# Fitting a nanobody to a Paracoccus TfoX domain

The nanobody covers a patch of strands, loops and helix edges on a TfoX N-terminal domain-containing protein from Paracoccus. This surface mixes nonpolar side chains with charged groups and exposed backbone. The structures here are modeled, so read every effect on binding as a prediction rather than a measurement.

Target sequence: MARDARLEGAMRRDLGALPGLTERPMFGGLCFLLNRHMLCAIRQEGAMVRVGPARQAKVLAMTDVAPMIHQGRPSAGRVWLAGDSLSDDKTRARLAARAPETVRALPPKE

Starting nanobody: EVQLVESGGGLVQAGGSLRLSCAASGFTFPILFSYWYRQAPGKQRVVVASINALGNASYSNSVKGRFTISRDNAKNTVYLQMNSLKPEDTAVYYCARLAGRGQGLDKHWGQGTQVTVSS

Backbone model:
């Protein structure tokens, strides 16, 4: 089982009631989307989180964060957050709650 | 298959030092996070040190200033240097490492190594 209802509930509380916010089971976990852009994907072991290219360097200085590597190269604006870190409200809010700012700057997805 | 092998445990007098090693083999995806946990008799397993893929380290308050986590990517190994050991550091020490796999993280555990600190 990869779903973690406690962490999903905590993330839902952090994101609040945003217009255009949806949830979709994906990747063996739960994906939160804003205007169909992925904000994060949460599993028991951890999460992939969109932080955007502008904040990525600052976020990667945190011990609970690692770059998302795709085909040998860092994925721009996306990071891994370890699962034990999602239980810490301050870490989760710092990383995931800012994802909507990044997504609102993107064109609407169709 | 993925294997994590801890070594370096043993019996040591209070004030002494030990260096634990955790060698990884069989990983086909990058290791993103590495941890040392410990479990004292009758207690829950707790994290004492962590290090991410970029070398950023974190420590529990009980070991900060005495323990140092480090890694050698060429040997695919993570270390725990334990200085100024106290009897309360007596525990089985476990290595855990998380690899990035697709859109998720896979956690792997070693078998543990005993550390006993005598007064």
């Amino acid at each position: 089982m990869a779903r973690d209802a406690r962490l999903e509930g905590a993330m839902r509380r952090d994101l609040g009631a945003l217009p255009g916010l949806t949830e979709r089971p994906m990747f063996g976990g739960l994906c939160f989307l804003l205007n169909r852009h992925m904000l994060c994907a949460i599993r028991q072991e951890g999460a992939m989180v969109r932080v955007g290219p502008a904040r990525q360097a600052k976020v990667l200085a945190m011990t609970d964060v690692a770059p998302m590597i795709h085909q040998g190269r860092p994925s721009a604006g996306r990071v891994w957050l370890a699962g034990d870190s999602l239980s810490d409200d301050k870490t989760r809010a710092r990383l995931a709650a800012r994802a909507p700012e990044t997504v609102r700057a993107l064109p609407p997805k169709e | 298959e993925v294997q994590l092998v801890e070594s370096g445990g043993g019996l040591v007098q209070a004030g002494g030092s030990l260096r634990l090693s955790c060698a990884a083999s069989g990983f086909t995806f990058p290791i993103l996070f590495s941890y040392w946990y410990r479990q004292a008799p009758g207690k829950q397993r707790v994290v004492v040190a962590s290090i991410n893929a970029l070398g950023n380290a974190s420590y529990s308050n009980s070991v900060k200033g005495r323990f140092t986590i480090s890694r050698d990517n060429a040997k695919n190994t993570v270390y725990l240097q334990m200085n100024s050991l106290k009897p309360e550091d007596t525990a089985v020490y476990y290595c855990a490492r998380l690899a990035g796999r697709g859109q998720g993280l896979d956690k792997h555990w070693g078998q543990g190594t005993q550390v006993t600190v005598s007064s």

Numbering is sequential along each chain, and residues belong to the nanobody unless labeled as the target's. Each mutant is compared with the reference, the best design so far, beginning with the starting nanobody.

## CDR1 and CDR2 along the target backbone

The first mutant changes Asn52 to Leu in CDR2, where the asparagine hydrogen-bonds to the backbone of target Met62 and Val65. The swap is predicted to impair binding. No reliable pose emerges, but leucine's side chain cannot form those bonds, which may explain the loss.

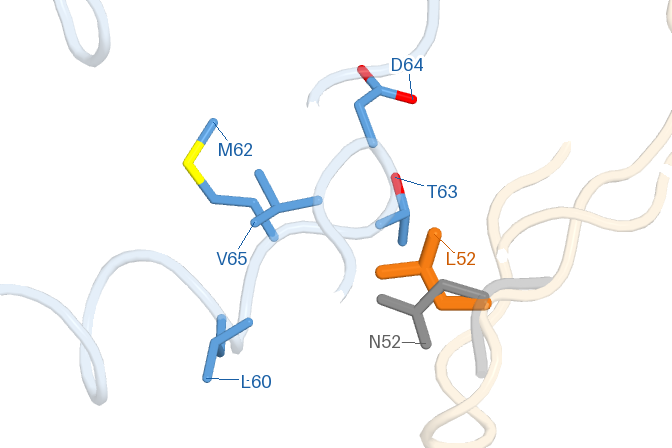
Asn52 to Leu, overlaid on the reference pose near target Met62 and Val65, with the old side chain gray, the new one orange and target residues blue. Throughout, dashed lines are the polar contacts of just the one model drawn; a bond that most other predictions lack is treated as absent in the text.

Next come Phe33 to Leu, Asn52 to Ser and Asn56 to Asp. Phe33, in CDR1, rests against target Asp64, Val65, Ala66, Trp80 and Ala82. Both asparagines bond to target backbone, Asn56 at target Leu60 and Ala61. This mutant comes out behind in the prediction. Its placement is uncertain, and shorter side chains or an acid near backbone carbonyls could be responsible.

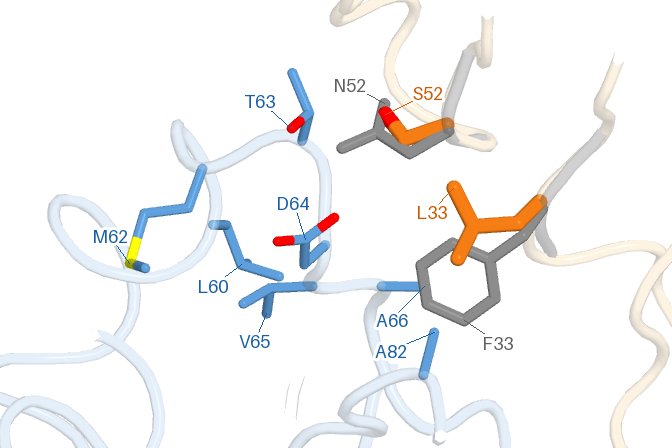
Phe33 to Leu and Asn52 to Ser, overlaid on the reference pose along target Met62 to Ala66.

Leu32 to Ile alters a CDR1 residue touching target Ala66 and Trp80, while Lys107 to Tyr replaces a CDR3 residue with no lasting contact. The predicted effect is negative. Without a dependable pose, the contacts cannot explain why.

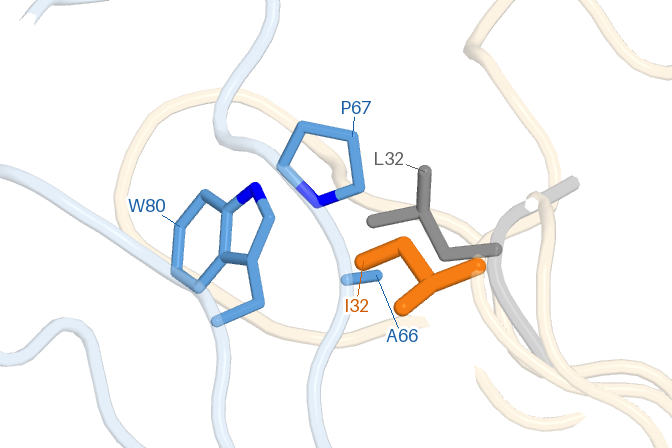
Leu32 to Ile, overlaid on the reference pose beside target Ala66 and Trp80.

## CDR3 and the surface around target Glu45 and Trp80

Ser58 to Lys in CDR2 joins Gln103 to Leu and Lys107 to Arg in CDR3. Ser58 lies against target Thr63, Gln103 meets target Phe27, and Lys107 lacks a regular partner. The combination is predicted to improve binding, and all three swaps enter the reference.

Lys58 keeps the contact with target Thr63 and adds a salt bridge to target Asp64. Arg107 lies along target Glu45 and pairs with its charge, while Leu103 only grazes target Arg43, Met68 and Trp80. Long, basic side chains reaching surface acids offer a plausible explanation, though no swap can be credited alone.

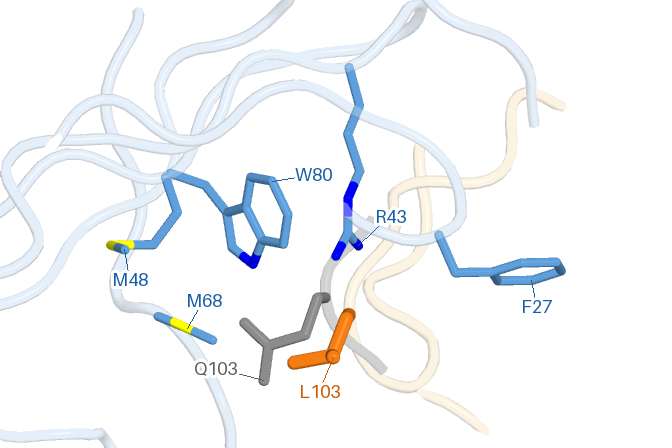
Gln103 to Leu among target Phe27, Arg43, Met68 and Trp80.

Leu32 to Phe is paired with Leu98 to Gln. Leu32 contacts target Ala66 and Trp80, and Leu98, in CDR3, brushes target Glu45 and Ala82. The mutant is predicted to bind much more weakly. Its pose is unresolved; the ring may crowd the surface, or the new amide may suit its surroundings poorly.

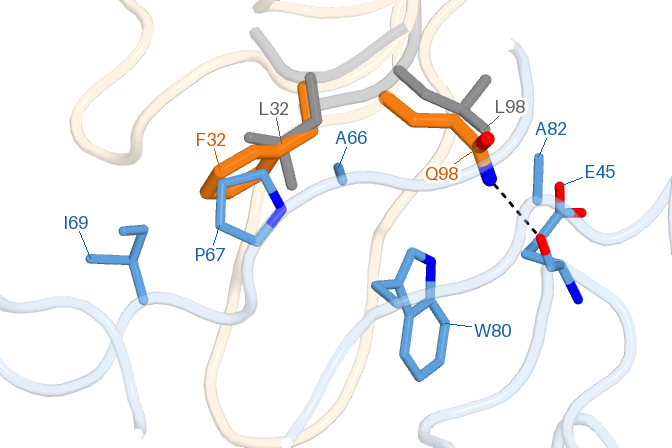
Leu32 to Phe and Leu98 to Gln, with target Glu45, Ala66, Trp80 and Ala82.

Arg107 to Gln changes only the residue that lies against target Glu45 and forms a salt bridge with it. The predicted effect is strongly negative. No trustworthy pose results, but glutamine is shorter and neutral, so it probably engages that acid less well.

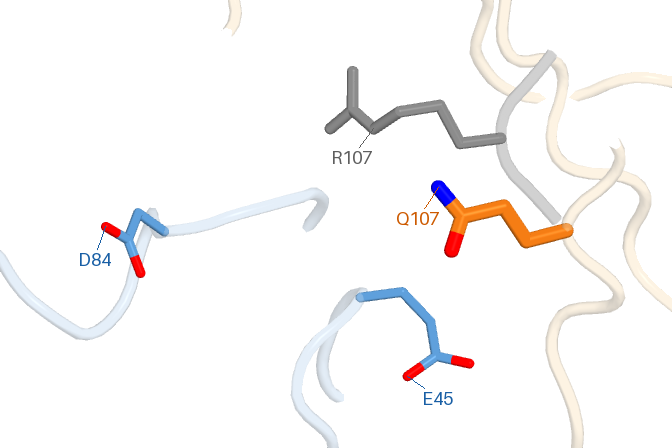
Arg107 to Gln near target Glu45 and Asp84.

Phe33 to Leu and Leu105 to Trp alter two neighbors of target Trp80. Phe33 also covers the target stretch from Asp64 to Ala66, and Leu105, in CDR3, touches target Glu45. The pair comes out far behind in the prediction, with no settled placement. One site may be underfilled, the other overfilled, or both.

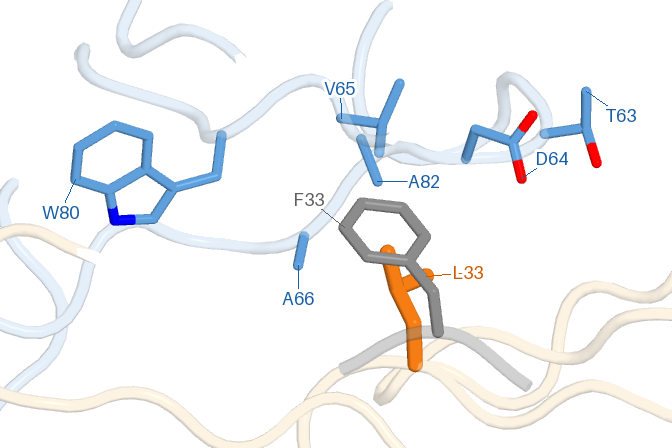
Phe33 to Leu facing target Asp64, Val65, Ala66 and Trp80.

The same contacts are in play with Phe33 to His and Leu105 to Gly, joined by Gly104 to Phe, where glycine skims target Arg43 and Trp80. Together they are predicted to impair binding severely. The geometry is unclear, but a more polar ring and a missing leucine side chain could both reduce nonpolar burial.

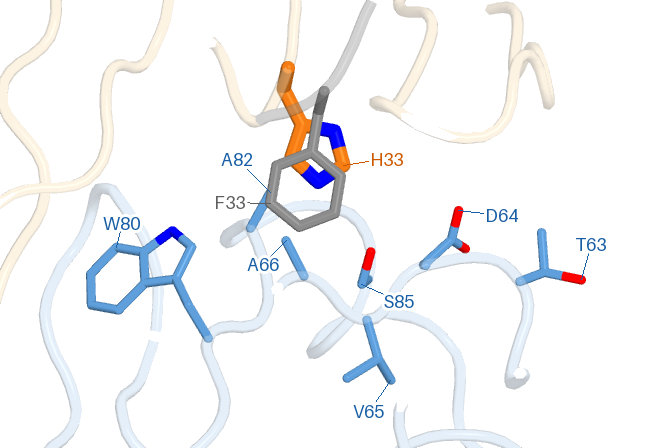
Phe33 to His beside target Ala66, Trp80 and Ala82.

Another mutant combines Leu32 to Arg with Leu105 to Val. Both leucines touch target Trp80, with target Ala66 and Glu45 as their respective other partners. Much weaker binding is predicted. No pose is convincing, so the cost of putting charge on a nonpolar patch cannot be separated from that of shortening a side chain.

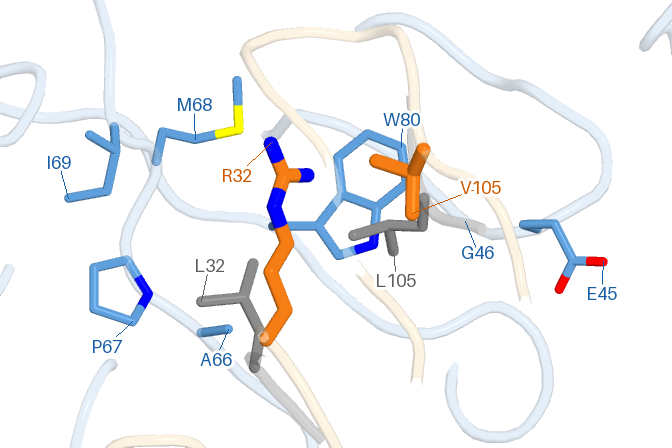
Leu105 to Val and Leu32 to Arg around target Glu45, Ala66 and Trp80.

Phe33 to Ile, Asn52 to Trp and Arg107 to Lys involve every CDR. In the reference, Phe33 sits by target Ala66 and Trp80, Asn52 bonds to the backbone of target Met62, Thr63 and Val65, and Arg107 pairs with target Glu45. The prediction puts this mutant far behind and leaves its position uncertain. Bulky tryptophan in a small polar site is one of several possible causes.

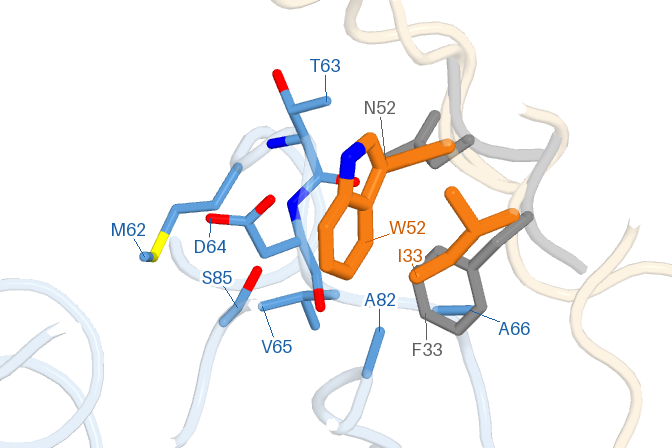
Asn52 to Trp and Phe33 to Ile, overlaid on the reference pose near target Met62, Val65 and Ala66.

Leu105 to Val now appears alone, at the contact with target Glu45 and Trp80. It is predicted to impair binding greatly. Although no reliable pose is available, valine is shorter and branches closer to the backbone, suggesting that nonpolar character needs the proper reach and shape here.

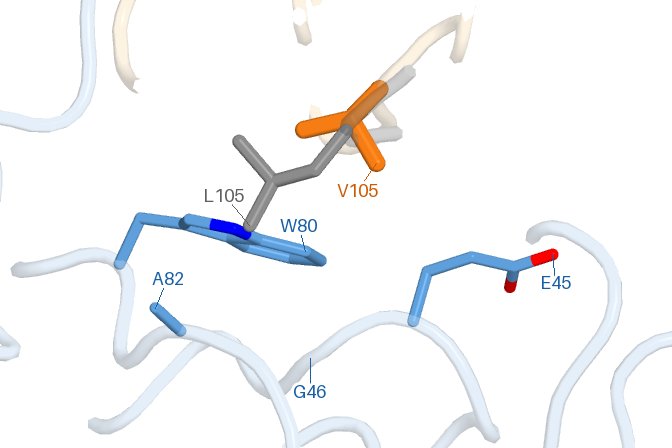
Leu105 to Val beside target Glu45, Gly46 and Trp80.

Leu105 to Asn offers target Glu45 and Trp80 a roughly leucine-shaped side chain with a polar end. The predicted effect is large and negative, and the pose is again doubtful. Burying an amide costs it its bonds to water, so this site probably needs hydrophobicity as well as shape.

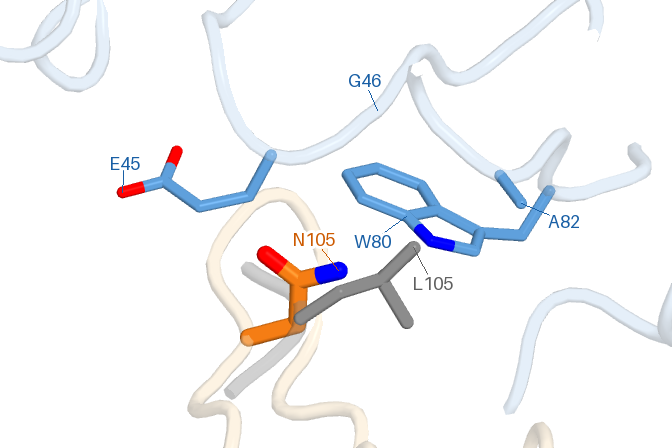
Leu105 to Asn near target Glu45 and Trp80.

Leu32 to Met, Phe33 to Leu and Asn52 to Leu alter the CDR1 contacts with target Ala66 and Trp80 along with CDR2's bonds to target backbone. This mutant is predicted to bind far more weakly. It has no clear placement. Asn52 to Leu is unfavorable alone in the starting design and probably contributes here.

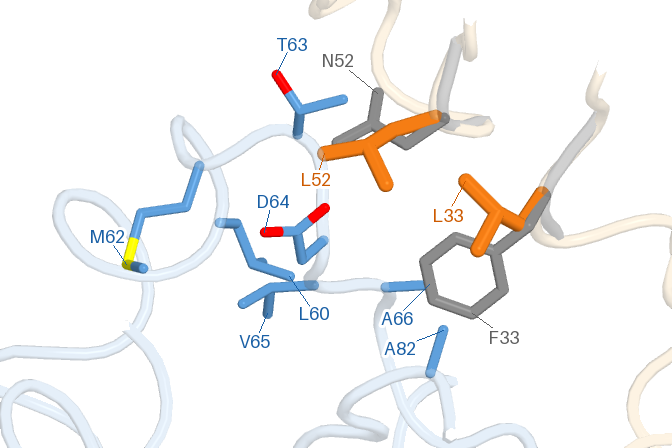
Phe33 to Leu and Asn52 to Leu, overlaid on the reference pose by target Met62, Val65 and Ala66.

Gly104 to Thr adds a side chain where CDR3 lightly touches target Arg43 and Trp80. The mutant comes out far ahead in the prediction and becomes the reference.

Threonine itself still only grazes those residues, and the changes appear elsewhere. The Gly102 backbone hydrogen-bonds to that of target Ile69, Leu103 meets target Met48, and Tyr35 settles against target Gly83, while Leu32 eases away from target Ala66. Because threonine permits fewer backbone conformations than glycine, it may hold the loop in a shape that helps its neighbors fit.

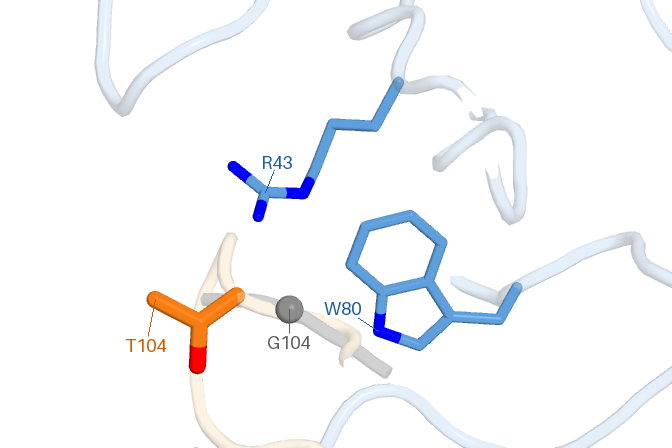
Gly104 to Thr beside target Arg43 and Trp80.

## Around target Ala61, Asp64 and Gly83

Asn56 to Arg replaces the CDR2 amide that bonds to the backbone of target Leu60 and Ala61. Predicted binding is essentially unchanged, and the reference keeps asparagine. Arginine retains the bond to target Ala61 and also leans against that residue, perhaps offsetting the bond it gives up.

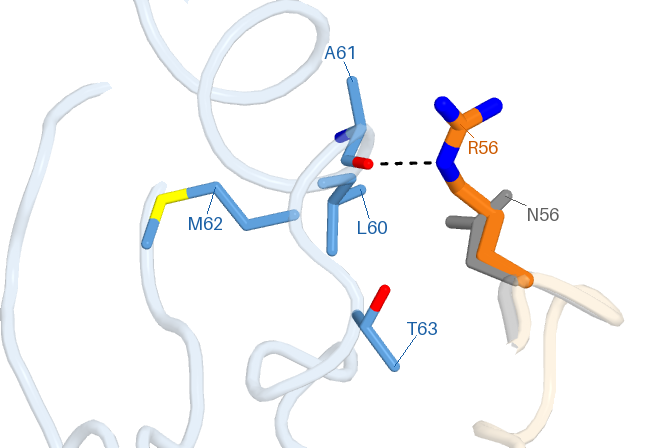
Asn56 to Arg next to target Leu60 and Ala61.

In CDR1, Phe33 to Arg accompanies Tyr35 to Phe. Phe33 covers its patch around target Ala66 and Trp80, while Tyr35 touches target Gly83 and bonds to its backbone. The predicted effect is sharply negative.

Arg33 forms a salt bridge with target Asp64 but loses the ring's packing, and Phe35, lacking the hydroxyl, holds no stable contact. The nanobody shifts: Pro30 meets target Pro67 and Leu32 meets target Ala66 and Leu81, but Asn52 loses its bonds to target Met62 and Thr63. The new charge pair apparently cannot repay these losses.

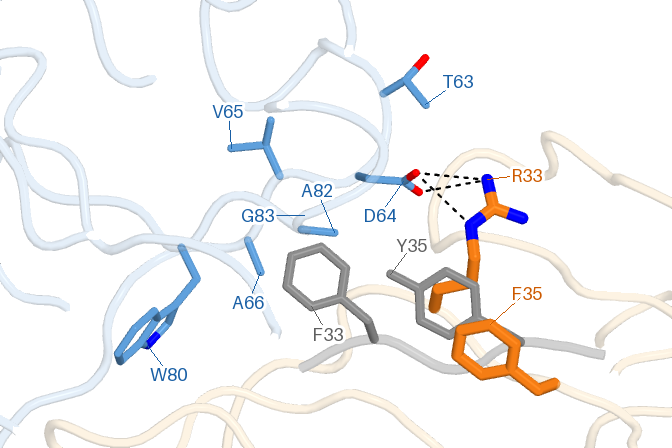
Phe33 to Arg and Tyr35 to Phe, with target Asp64, Trp80 and Gly83.

## The target strands beneath CDR3

Ala57 to Ile in CDR2 comes with Asp106 to Tyr in CDR3. Ala57 brushes target Thr63, and Asp106 forms a salt bridge with target Arg43. The mutant is predicted to bind more tightly, so both swaps are carried forward.

Ile57 still only brushes target Thr63, and Tyr106 skims target Arg43 and Glu45. Elsewhere, Tyr35 gains a hydrogen bond to target Asp64 and Thr104 reaches target Phe27, while Arg107 loses its salt bridge to target Glu45. A better overall fit may outweigh the lost charge pairs, but the swapped residues' own contacts do not explain the gain.

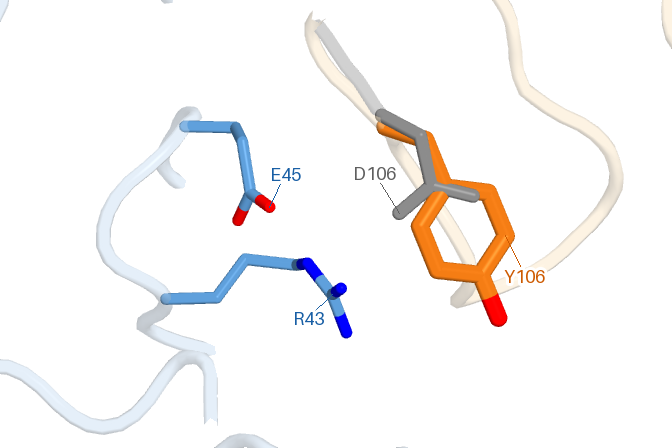
Asp106 to Tyr near target Arg43 and Glu45.

Leu32 to Gly is combined with Leu103 to His. By now Leu32 only grazes target Ala66, Pro67, Ile69 and Trp80, whereas Leu103 nestles among target Phe27, Met38 and Met48. The swaps are predicted to impair binding substantially.

Gly32 keeps just a faint contact with target Ala66. His103 trades target Met48 for target Met68 and hydrogen-bonds to target Arg78, while Tyr35 loses its hold on target Asp64 and Gly83. Glycine may loosen CDR1, or histidine may be too polar for the methionine-rich patch.

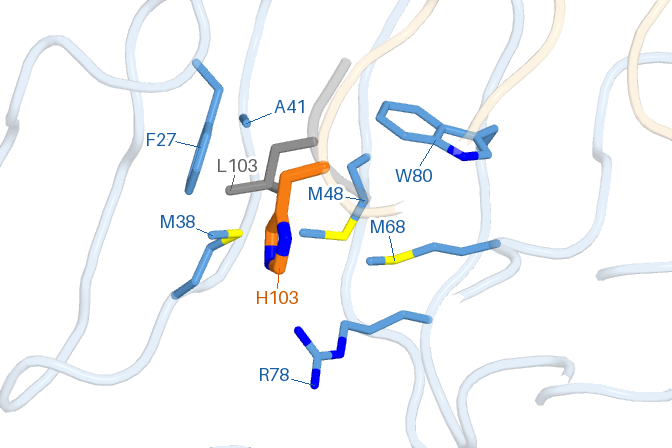
Leu103 to His among target Phe27, Met38, Met48, Met68 and Arg78.

Tyr35 to Ser is paired with Leu105 to Val. Tyr35 bonds to target Asp64 and Gly83; Leu105 rests on target Glu45 and Trp80 and bonds through its backbone to target Arg43. This mutant falls far behind in the prediction.

Ser35 makes no lasting contact, and Val105 keeps only target Trp80. The Leu103 backbone takes over the bond to target Arg43, but Phe33 parts from target Trp80, and Asn52 and Asn56 lose interactions with target Thr63. Both replacements seem too short to span their gaps.

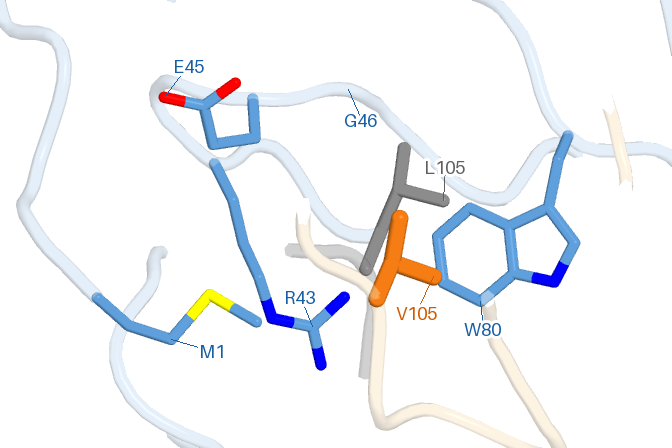
Leu105 to Val with target Arg43, Glu45 and Trp80.

## The whole interface

The best design overall carries Ala57 to Ile, Ser58 to Lys, Gln103 to Leu, Gly104 to Thr, Asp106 to Tyr and Lys107 to Arg. It is predicted to bind far more tightly than the start, and its interface is modeled with confidence.

Final nanobody: EVQLVESGGGLVQAGGSLRLSCAASGFTFPILFSYWYRQAPGKQRVVVASINALGNIKYSNSVKGRFTISRDNAKNTVYLQMNSLKPEDTAVYYCARLAGRGLTLYRHWGQGTQVTVSS

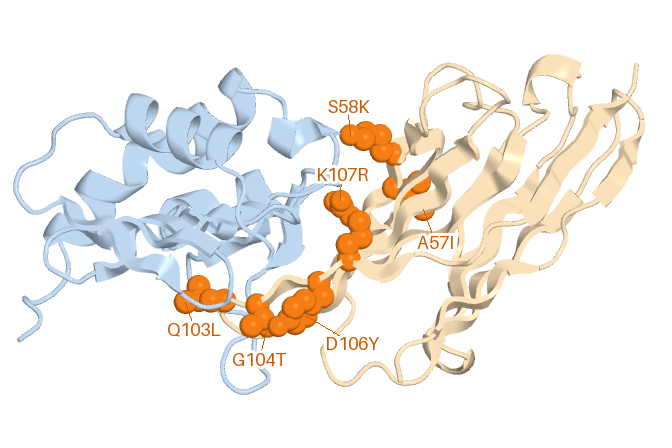
The final complex, with the target pale blue, the nanobody pale orange and side chains that differ from the start as orange spheres.

The predictions favor a nonpolar core, with Phe33 and Leu105 against target Trp80 and Leu103 among target Phe27, Met38 and Met48. Within that core, the evidence is most direct for Leu105, where valine and asparagine each fare much worse as single swaps. Around it, the models favor hydrogen-bonding side chains: a small amide at 52 for the target's loop backbone, and tyrosine at 35 for target Asp64 and Gly83. Position 56 accepts asparagine or arginine.

In CDR3, the predictions prefer threonine to glycine at 104, probably for loop shape, and a long arginine at 107 beside target Glu45. Ile57, Lys58 and Tyr106 are supported only in combinations. The modeled results argue against shortening Leu105 or making it polar, against a nonpolar residue at 52 and, less directly, against replacing Phe33 or Tyr35. They also caution against sacrificing close packing for a salt bridge, since the design with the best predicted binding keeps no steady one.